Researcher: The target is the tRNA(fMet)-specific endonuclease VapC from Pseudomonadota: MSPKYMLDTNMCIFLMKNTPKAVVERFSQHFVGEIVMSAITWAELQRGLGIYQSQADFDKLSAVIKVVPFDDKAGEMFGKMMQAGKFKACFDTLIACHALSLGLTIVTNNVDDFEGFGLVIEDWTK

The starting design is an 87-residue minibinder: SLKEIIRELEKFIKALEKVLKNGAPEEEVYKVDEKFGGKVLAVDMFIVSLLAKVREAEDLTPEKFEEILKENIEDAKELLERLKKKA

Modelled complex:
Amino acid sequence: MSPKYMLDTNMCIFLMKNTPKAVVERFSQHFVGEIVMSAITWAELQRGLGIYQSQADFDKLSAVIKVVPFDDKAGEMFGKMMQAGKFKACFDTLIACHALSLGLTIVTNNVDDFEGFGLVIEDWTK
Amino acid sequence: SLKEIIRELEKFIKALEKVLKNGAPEEEVYKVDEKFGGKVLAVDMFIVSLLAKVREAEDLTPEKFEEILKENIEDAKELLERLKKKA
């Protein structure tokens, strides 16, 4: 199954908490393999380990939402976008470039954080 | 398609209802998950939710497991009905 959607960090947290119901319902309308997360998101989640969620929570999530390696194609997209001169070198930019390199829709409730990259953006809280 | 997801979730729920009627042996629930898992996210998320509730239980008895399973099946039925309305 080819992936179609990449979750941002907040959406991953929502799934681990099994709330809100709108997010869970939208997620449930998909097949295994259609929804992934970036290894950058995985790193961001691990940074919060023991503060917000446990490793058991992360292990359960990754069994359902594949962690996709940040590869050379994602890195090339990042370089291209940074040369455009309007983006900060931050986790959101890395995630956005990863989604672009794979042709994936970003799923986030922080739409403004992903504007301007040329992404298709969906907010599953709405 | 959403109709395919609905059909898979229906089959899964019916299989779990049979396990529930037979006293909800924990091993039989995991056999159903193994048979139906890996296709539709709604099915895989059911098991994730079930296991989270089981882990949170302070004293897991067969009766407590049956209660948790029954509750989780009702949640899945509600999800199924909402998906049918969208289809």

How does it sit?

Modeller: Binder Leu41, on helix 3, nestles among target Phe27, His30, Phe31, Val32, Ile35 and Val64. Binder Lys39 and Leu41 form backbone hydrogen bonds with the target's His30–Val32 loop. Helix 1 covers target Gln29 to Phe31, while helix 4 lies along target Glu25, Ser28 and Gln29. All structures and binding changes here are computed, not measured.

Researcher: With Ile5→Tyr and Leu41→Asn in the binder, would binding stay the same?

Modeller: No, predicted binding falls sharply, so the starting design remains our template. Tyr5 keeps its helix 1 contacts. Asn41 adds hydrogen bonds to the target backbone but stops packing against target Phe31, Val32, Ile35 and Val64. Those bonds may poorly repay the lost hydrophobic contact.

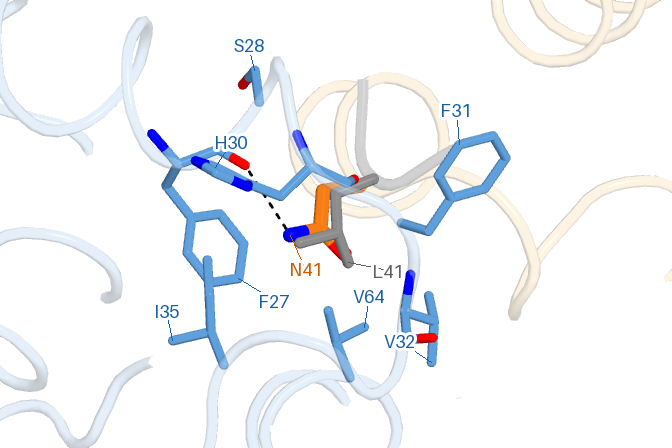
Leu41→Asn, old side chain gray and new orange, with target Phe27, His30 and Val32 among the blue residues. These views use one predicted model apiece and draw its polar contacts as dashes; the description keeps to bonds found in a majority of the models.

Researcher: How would Val48→Ala and Phe65→Val change engagement?

Modeller: Predicted engagement is about unchanged, and the template stays. Ala48 on helix 3 still touches target Lys60, while position 65 on helix 4 has no lasting target contact either way.

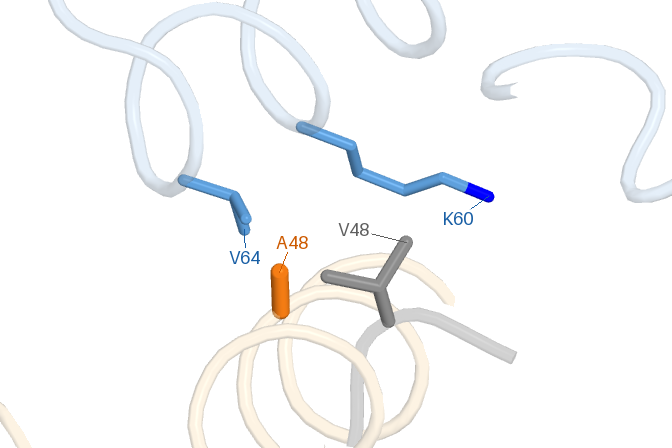
Val48→Ala beside target Lys60 and Val64.

Researcher: How does the variant with Lys39→Met and Val40→Met fare?

Modeller: Worse, by prediction. Both loop methionines touch target Phe31, but binder Glu4 loses that ring and Ile5 loses target His30. The new side chains may displace helix 1.

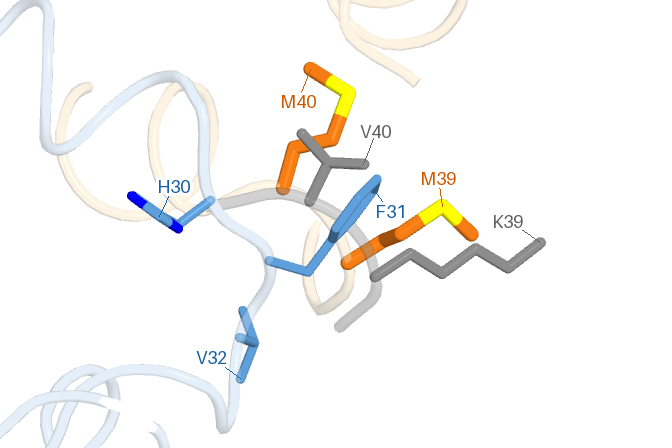
Lys39→Met and Val40→Met near target His30, Phe31 and Val32.

Researcher: Would binding hold steady with Leu2→Glu and Lys86→Arg?

Modeller: No, it is predicted to decrease. Position 2 on helix 1 lets go of target Gln29. Arg86 on helix 4 hydrogen-bonds to that glutamine but leaves target Glu25, apparently a poor exchange overall.

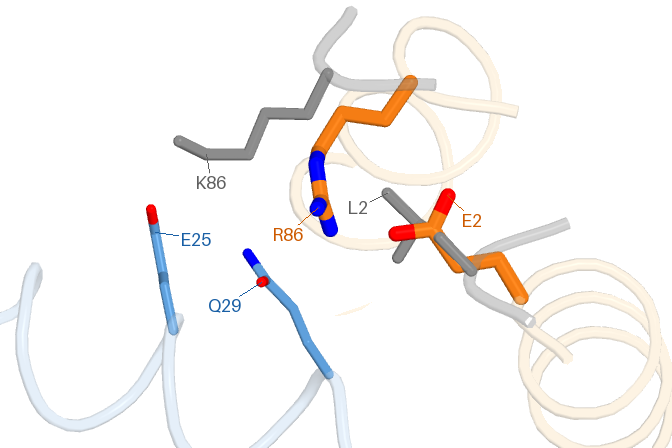
Leu2→Glu and Lys86→Arg with target Glu25 and Gln29.

Researcher: What would Glu4→Lys and Leu83→Glu do to engagement?

Modeller: They greatly weaken modelled engagement. Lys4 on helix 1 still meets target Phe31. On helix 4, Glu83 trades packing against target Gln29 for a hydrogen bond to target Ser28, and sits near target Glu25, which probably repels it.

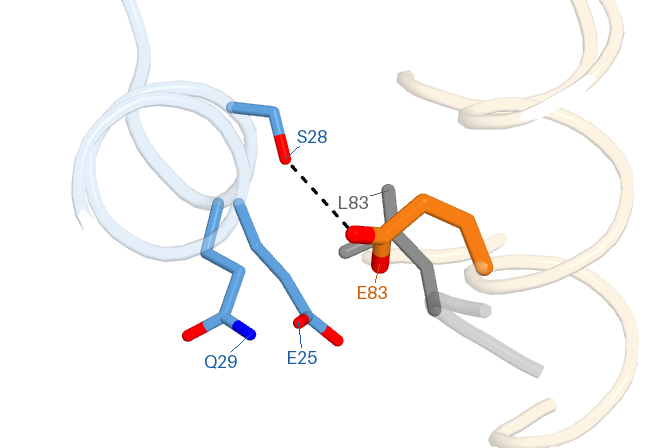
Leu83→Glu with target Glu25, Ser28 and Gln29.

Researcher: How does Ile5→Gln with Lys86→Gln compare with the template?

Modeller: It is predicted to fare far worse. The variant cannot be placed reliably, so its contacts offer no explanation. In the template, Ile5 covers target Gln29, His30 and Phe31, and Lys86 touches target Glu25.

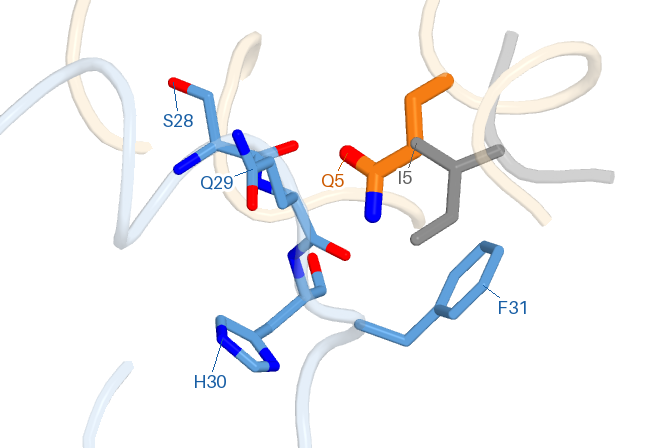
Ile5→Gln with target Gln29, His30 and Phe31.

Researcher: If Leu2→Phe and Leu41→Ala were the only differences, would binding be the same?

Modeller: No, computed binding drops. Phe2 still touches target Gln29. Ala41 keeps its backbone hydrogen bond but packs only against target Phe27, suggesting that a methyl group cannot fill this hydrophobic patch.

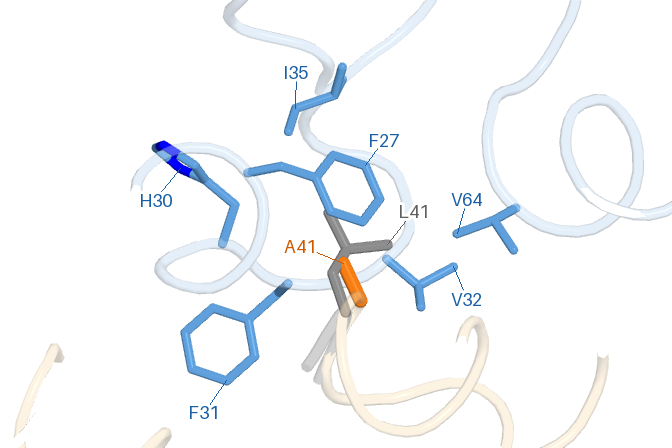
Leu41→Ala with target Phe27, Val32, Ile35 and Val64.

Researcher: How would Pro25→Ser and Val48→Glu affect engagement?

Modeller: They strengthen predicted engagement, and both enter the template. Glu48 reaches target Ala63 as well as Lys60, and binder Asp44 gains target Val32, though binder Arg55 loses its salt bridge to target Asp57. A longer, acidic side chain may suit the lysine's surroundings. Loop residue Ser25 makes no stable target contact but could contribute indirectly.

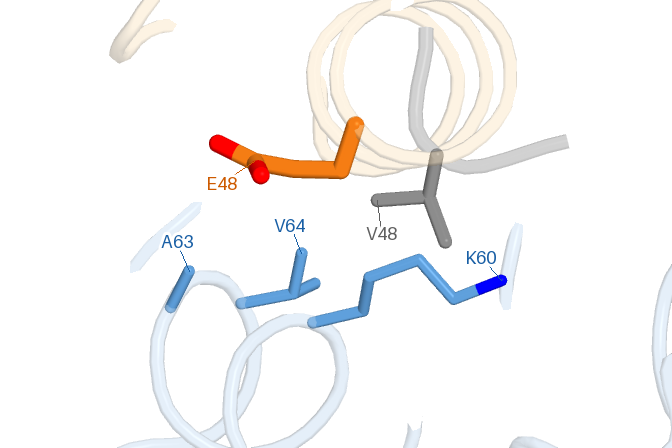
Val48→Glu beside target Lys60, Ala63 and Val64.

Researcher: How does Glu4→Ile with Leu83→Arg fare against this template?

Modeller: Far worse, in the prediction. Ile4 keeps target Phe31, and Arg83 forms a salt bridge with target Glu25. However, binder Ile5 loses target His30 and Glu48 loses target Ala63. Both charges tried at position 83 accompany large losses, hinting that leucine fits better.

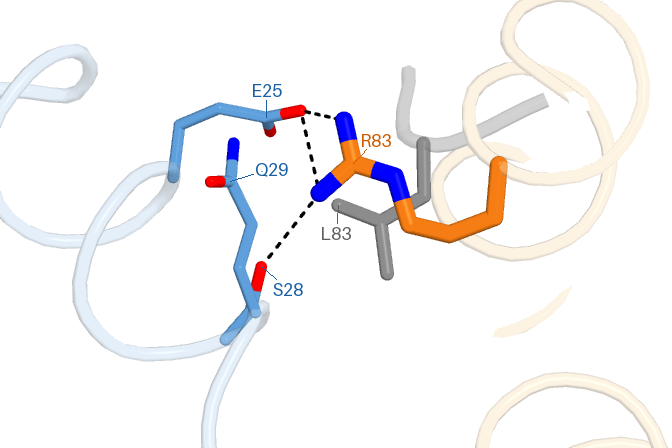
Leu83→Arg with target Glu25, Ser28 and Gln29.

Researcher: Would Ala42→Leu and Arg82→Ala leave binding as it is?

Modeller: No, a large decrease is expected. Leu42 on helix 3 still meets target Ser28, but binder Leu79 loses that serine, perhaps through crowding. On helix 4, Ala82 only grazes target Glu25, against which the positive arginine rests in the template.

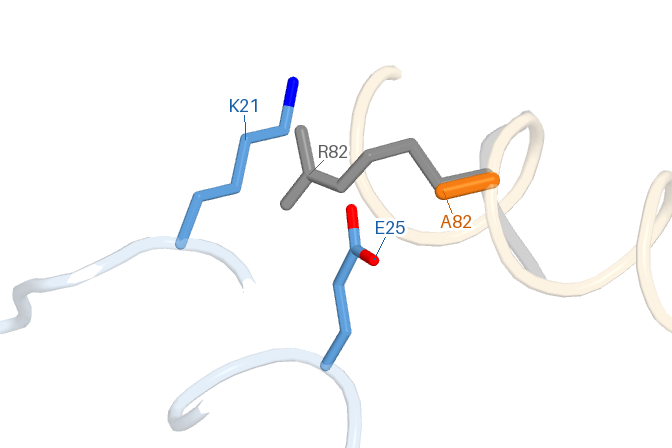
Arg82→Ala near target Lys21 and Glu25.

Researcher: What happens to engagement with Met45→Tyr and Val54→Ile?

Modeller: It is predicted to strengthen, and both helix 3 mutations are kept. Met45 touches target Leu15 and Val64, whereas Tyr45 lies against target Leu15, Asn18, Val24, Phe27 and Lys60, hydrogen-bonding to Asn18 and the Leu15 backbone. Position 54 stays off the interface, so the ring and its hydroxyl are the likelier cause.

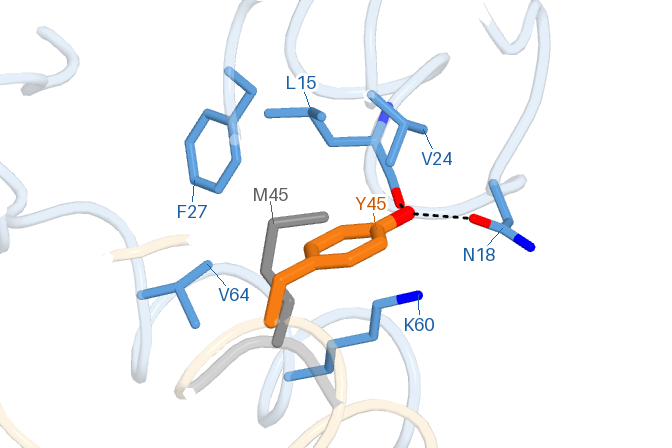
Met45→Tyr among target Leu15, Asn18, Val24, Phe27 and Lys60.

Researcher: How does the Val40→Ser and Tyr45→Trp variant do?

Modeller: It is computed to do worse. Ser40 scarcely reaches target Phe31. Trp45 still packs broadly but lacks tyrosine's hydrogen bonds to target Leu15 and Asn18, so aromatic bulk alone may not suffice.

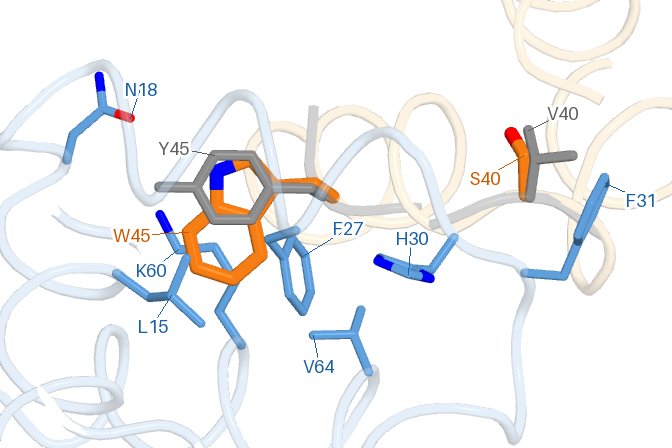
Val40→Ser and Tyr45→Trp with target Leu15, Asn18, Phe27 and Phe31.

Researcher: Would binding be unchanged by Leu2→Asn and Glu48→Asp?

Modeller: No, predicted binding drops steeply. Leu2 has little contact to lose in this template. Glu48 spans target Lys60, Ala63 and Val64, while Asp48 merely brushes the lysine, and binder Tyr45 and Ser49 each lose a hydrogen bond. Since the charge is the same, reach seems to matter.

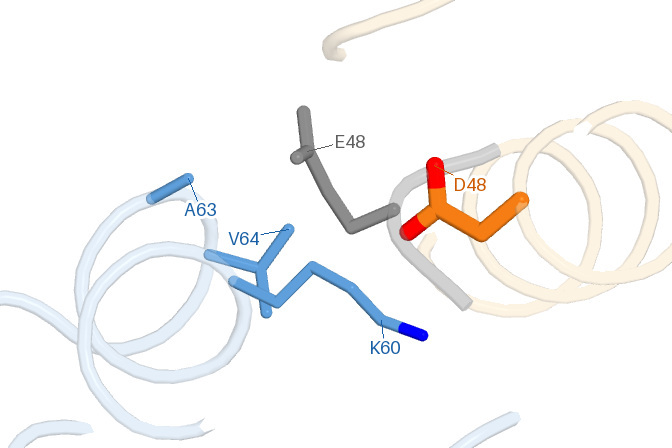
Glu48→Asp beside target Lys60, Ala63 and Val64.

Researcher: How would Ser1→Trp and Gly38→Ile alter engagement?

Modeller: Modelled engagement becomes much weaker. The terminal Trp1 gains packing against target Gln29 and Phe31, position 38 still only skims target Val32, and binder Ile5 loses target His30. These contacts hardly explain the drop; replacing a flexible loop glycine might strain the backbone.

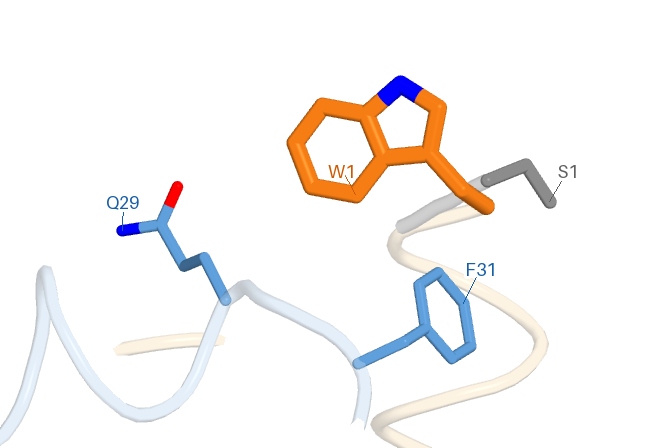
Ser1→Trp near target Gln29 and Phe31.

Researcher: How does Asp33→Ala with Phe46→Gln fare?

Modeller: Better, by prediction, and both join the template. Neither position, on helices 2 and 3 respectively, holds a target contact before or after, so the effect is presumably indirect. Binder Tyr45 gains a hydrogen bond to target Lys60, Ala52 meets that lysine, and Asp44 regains target Val32.

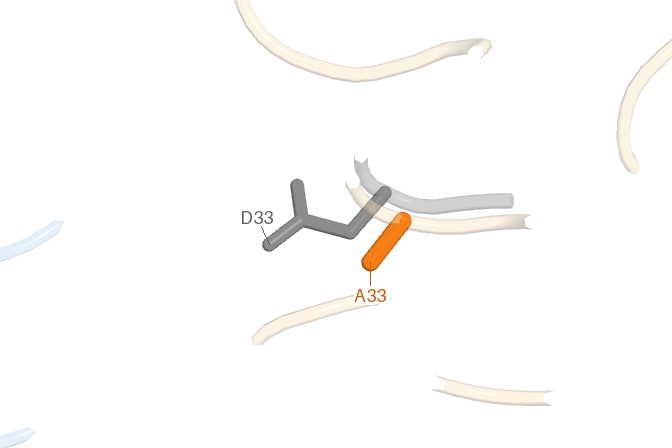
Asp33→Ala, with no target residue near enough to draw.

Researcher: With Tyr45→Arg and Glu56→Lys, would binding stay level?

Modeller: No, it is expected to fall greatly. Arg45 retains hydrogen bonds to target Leu15 and Asn18 but loses much of the ring's packing. On helix 3, Lys56 removes a like-charge pairing with target Asp57, yet forfeits contacts with target Ser54 and Ala56. Either loss could matter.

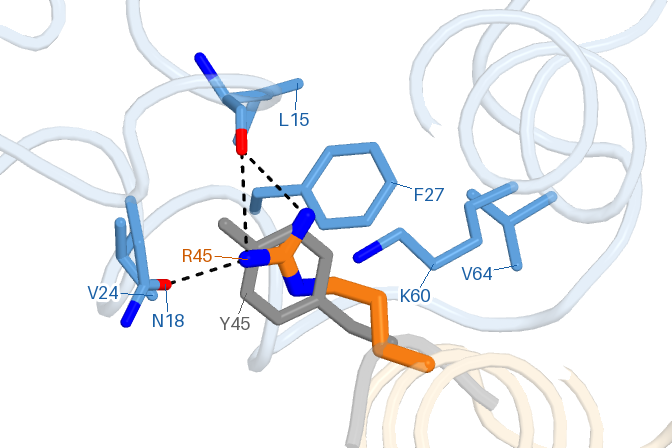
Tyr45→Arg among target Leu15, Asn18, Phe27 and Lys60.

Researcher: What effect would Val40→Pro and Leu79→Lys have on engagement?

Modeller: They weaken it severely in the prediction. Pro40 still touches target Phe31, though it may constrain the loop. Lys79 shifts from target Glu25 and Ser28 to Val24, and binder Leu83 loses target Gln29, suggesting that helix 4 sits less snugly.

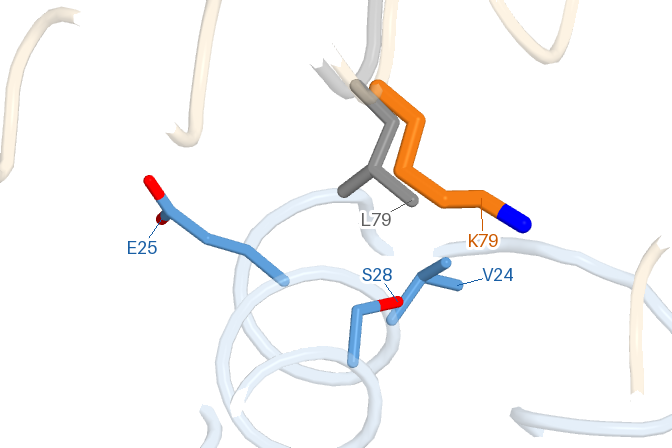
Leu79→Lys with target Val24, Glu25 and Ser28.

Researcher: Which design is best overall?

Modeller: The one carrying Pro25→Ser, Asp33→Ala, Met45→Tyr, Phe46→Gln, Val48→Glu and Val54→Ile. It is predicted to fare far better than the start, with a confidently modelled interface. Its sequence is: SLKEIIRELEKFIKALEKVLKNGASEEEVYKVAEKFGGKVLAVDYQIESLLAKIREAEDLTPEKFEEILKENIEDAKELLERLKKKA

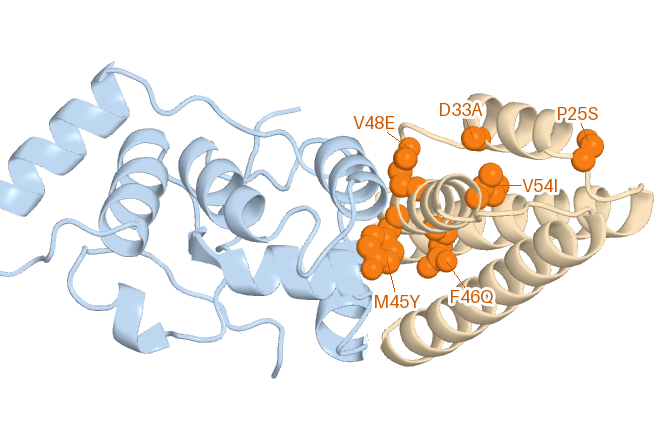
The final complex, with the target pale blue, the binder pale orange and side chains that differ from the start as orange spheres.

Researcher: What does this target want from a binder?

Modeller: The predictions favor an interface centred on binder helix 3. That means leucine at 41 for the hydrophobic patch around target Phe27, tyrosine at 45 to combine packing with hydrogen bonds, and glutamate at 48, long enough to lie across target Lys60 and Ala63. On the flanks, they favor keeping hydrophobic Ile5 and Val40 against target Phe31, Leu79 and Leu83 along target Ser28 and Gln29, and positive Arg82 and Lys86 beside target Glu25.

They argue against small or polar residues at 41, aspartate at 48, charges at 79 or 83, and bulk at Gly38. New polar contacts repeatedly fail to make up for lost packing. Because the mutations come in pairs, each single-position preference remains an inference.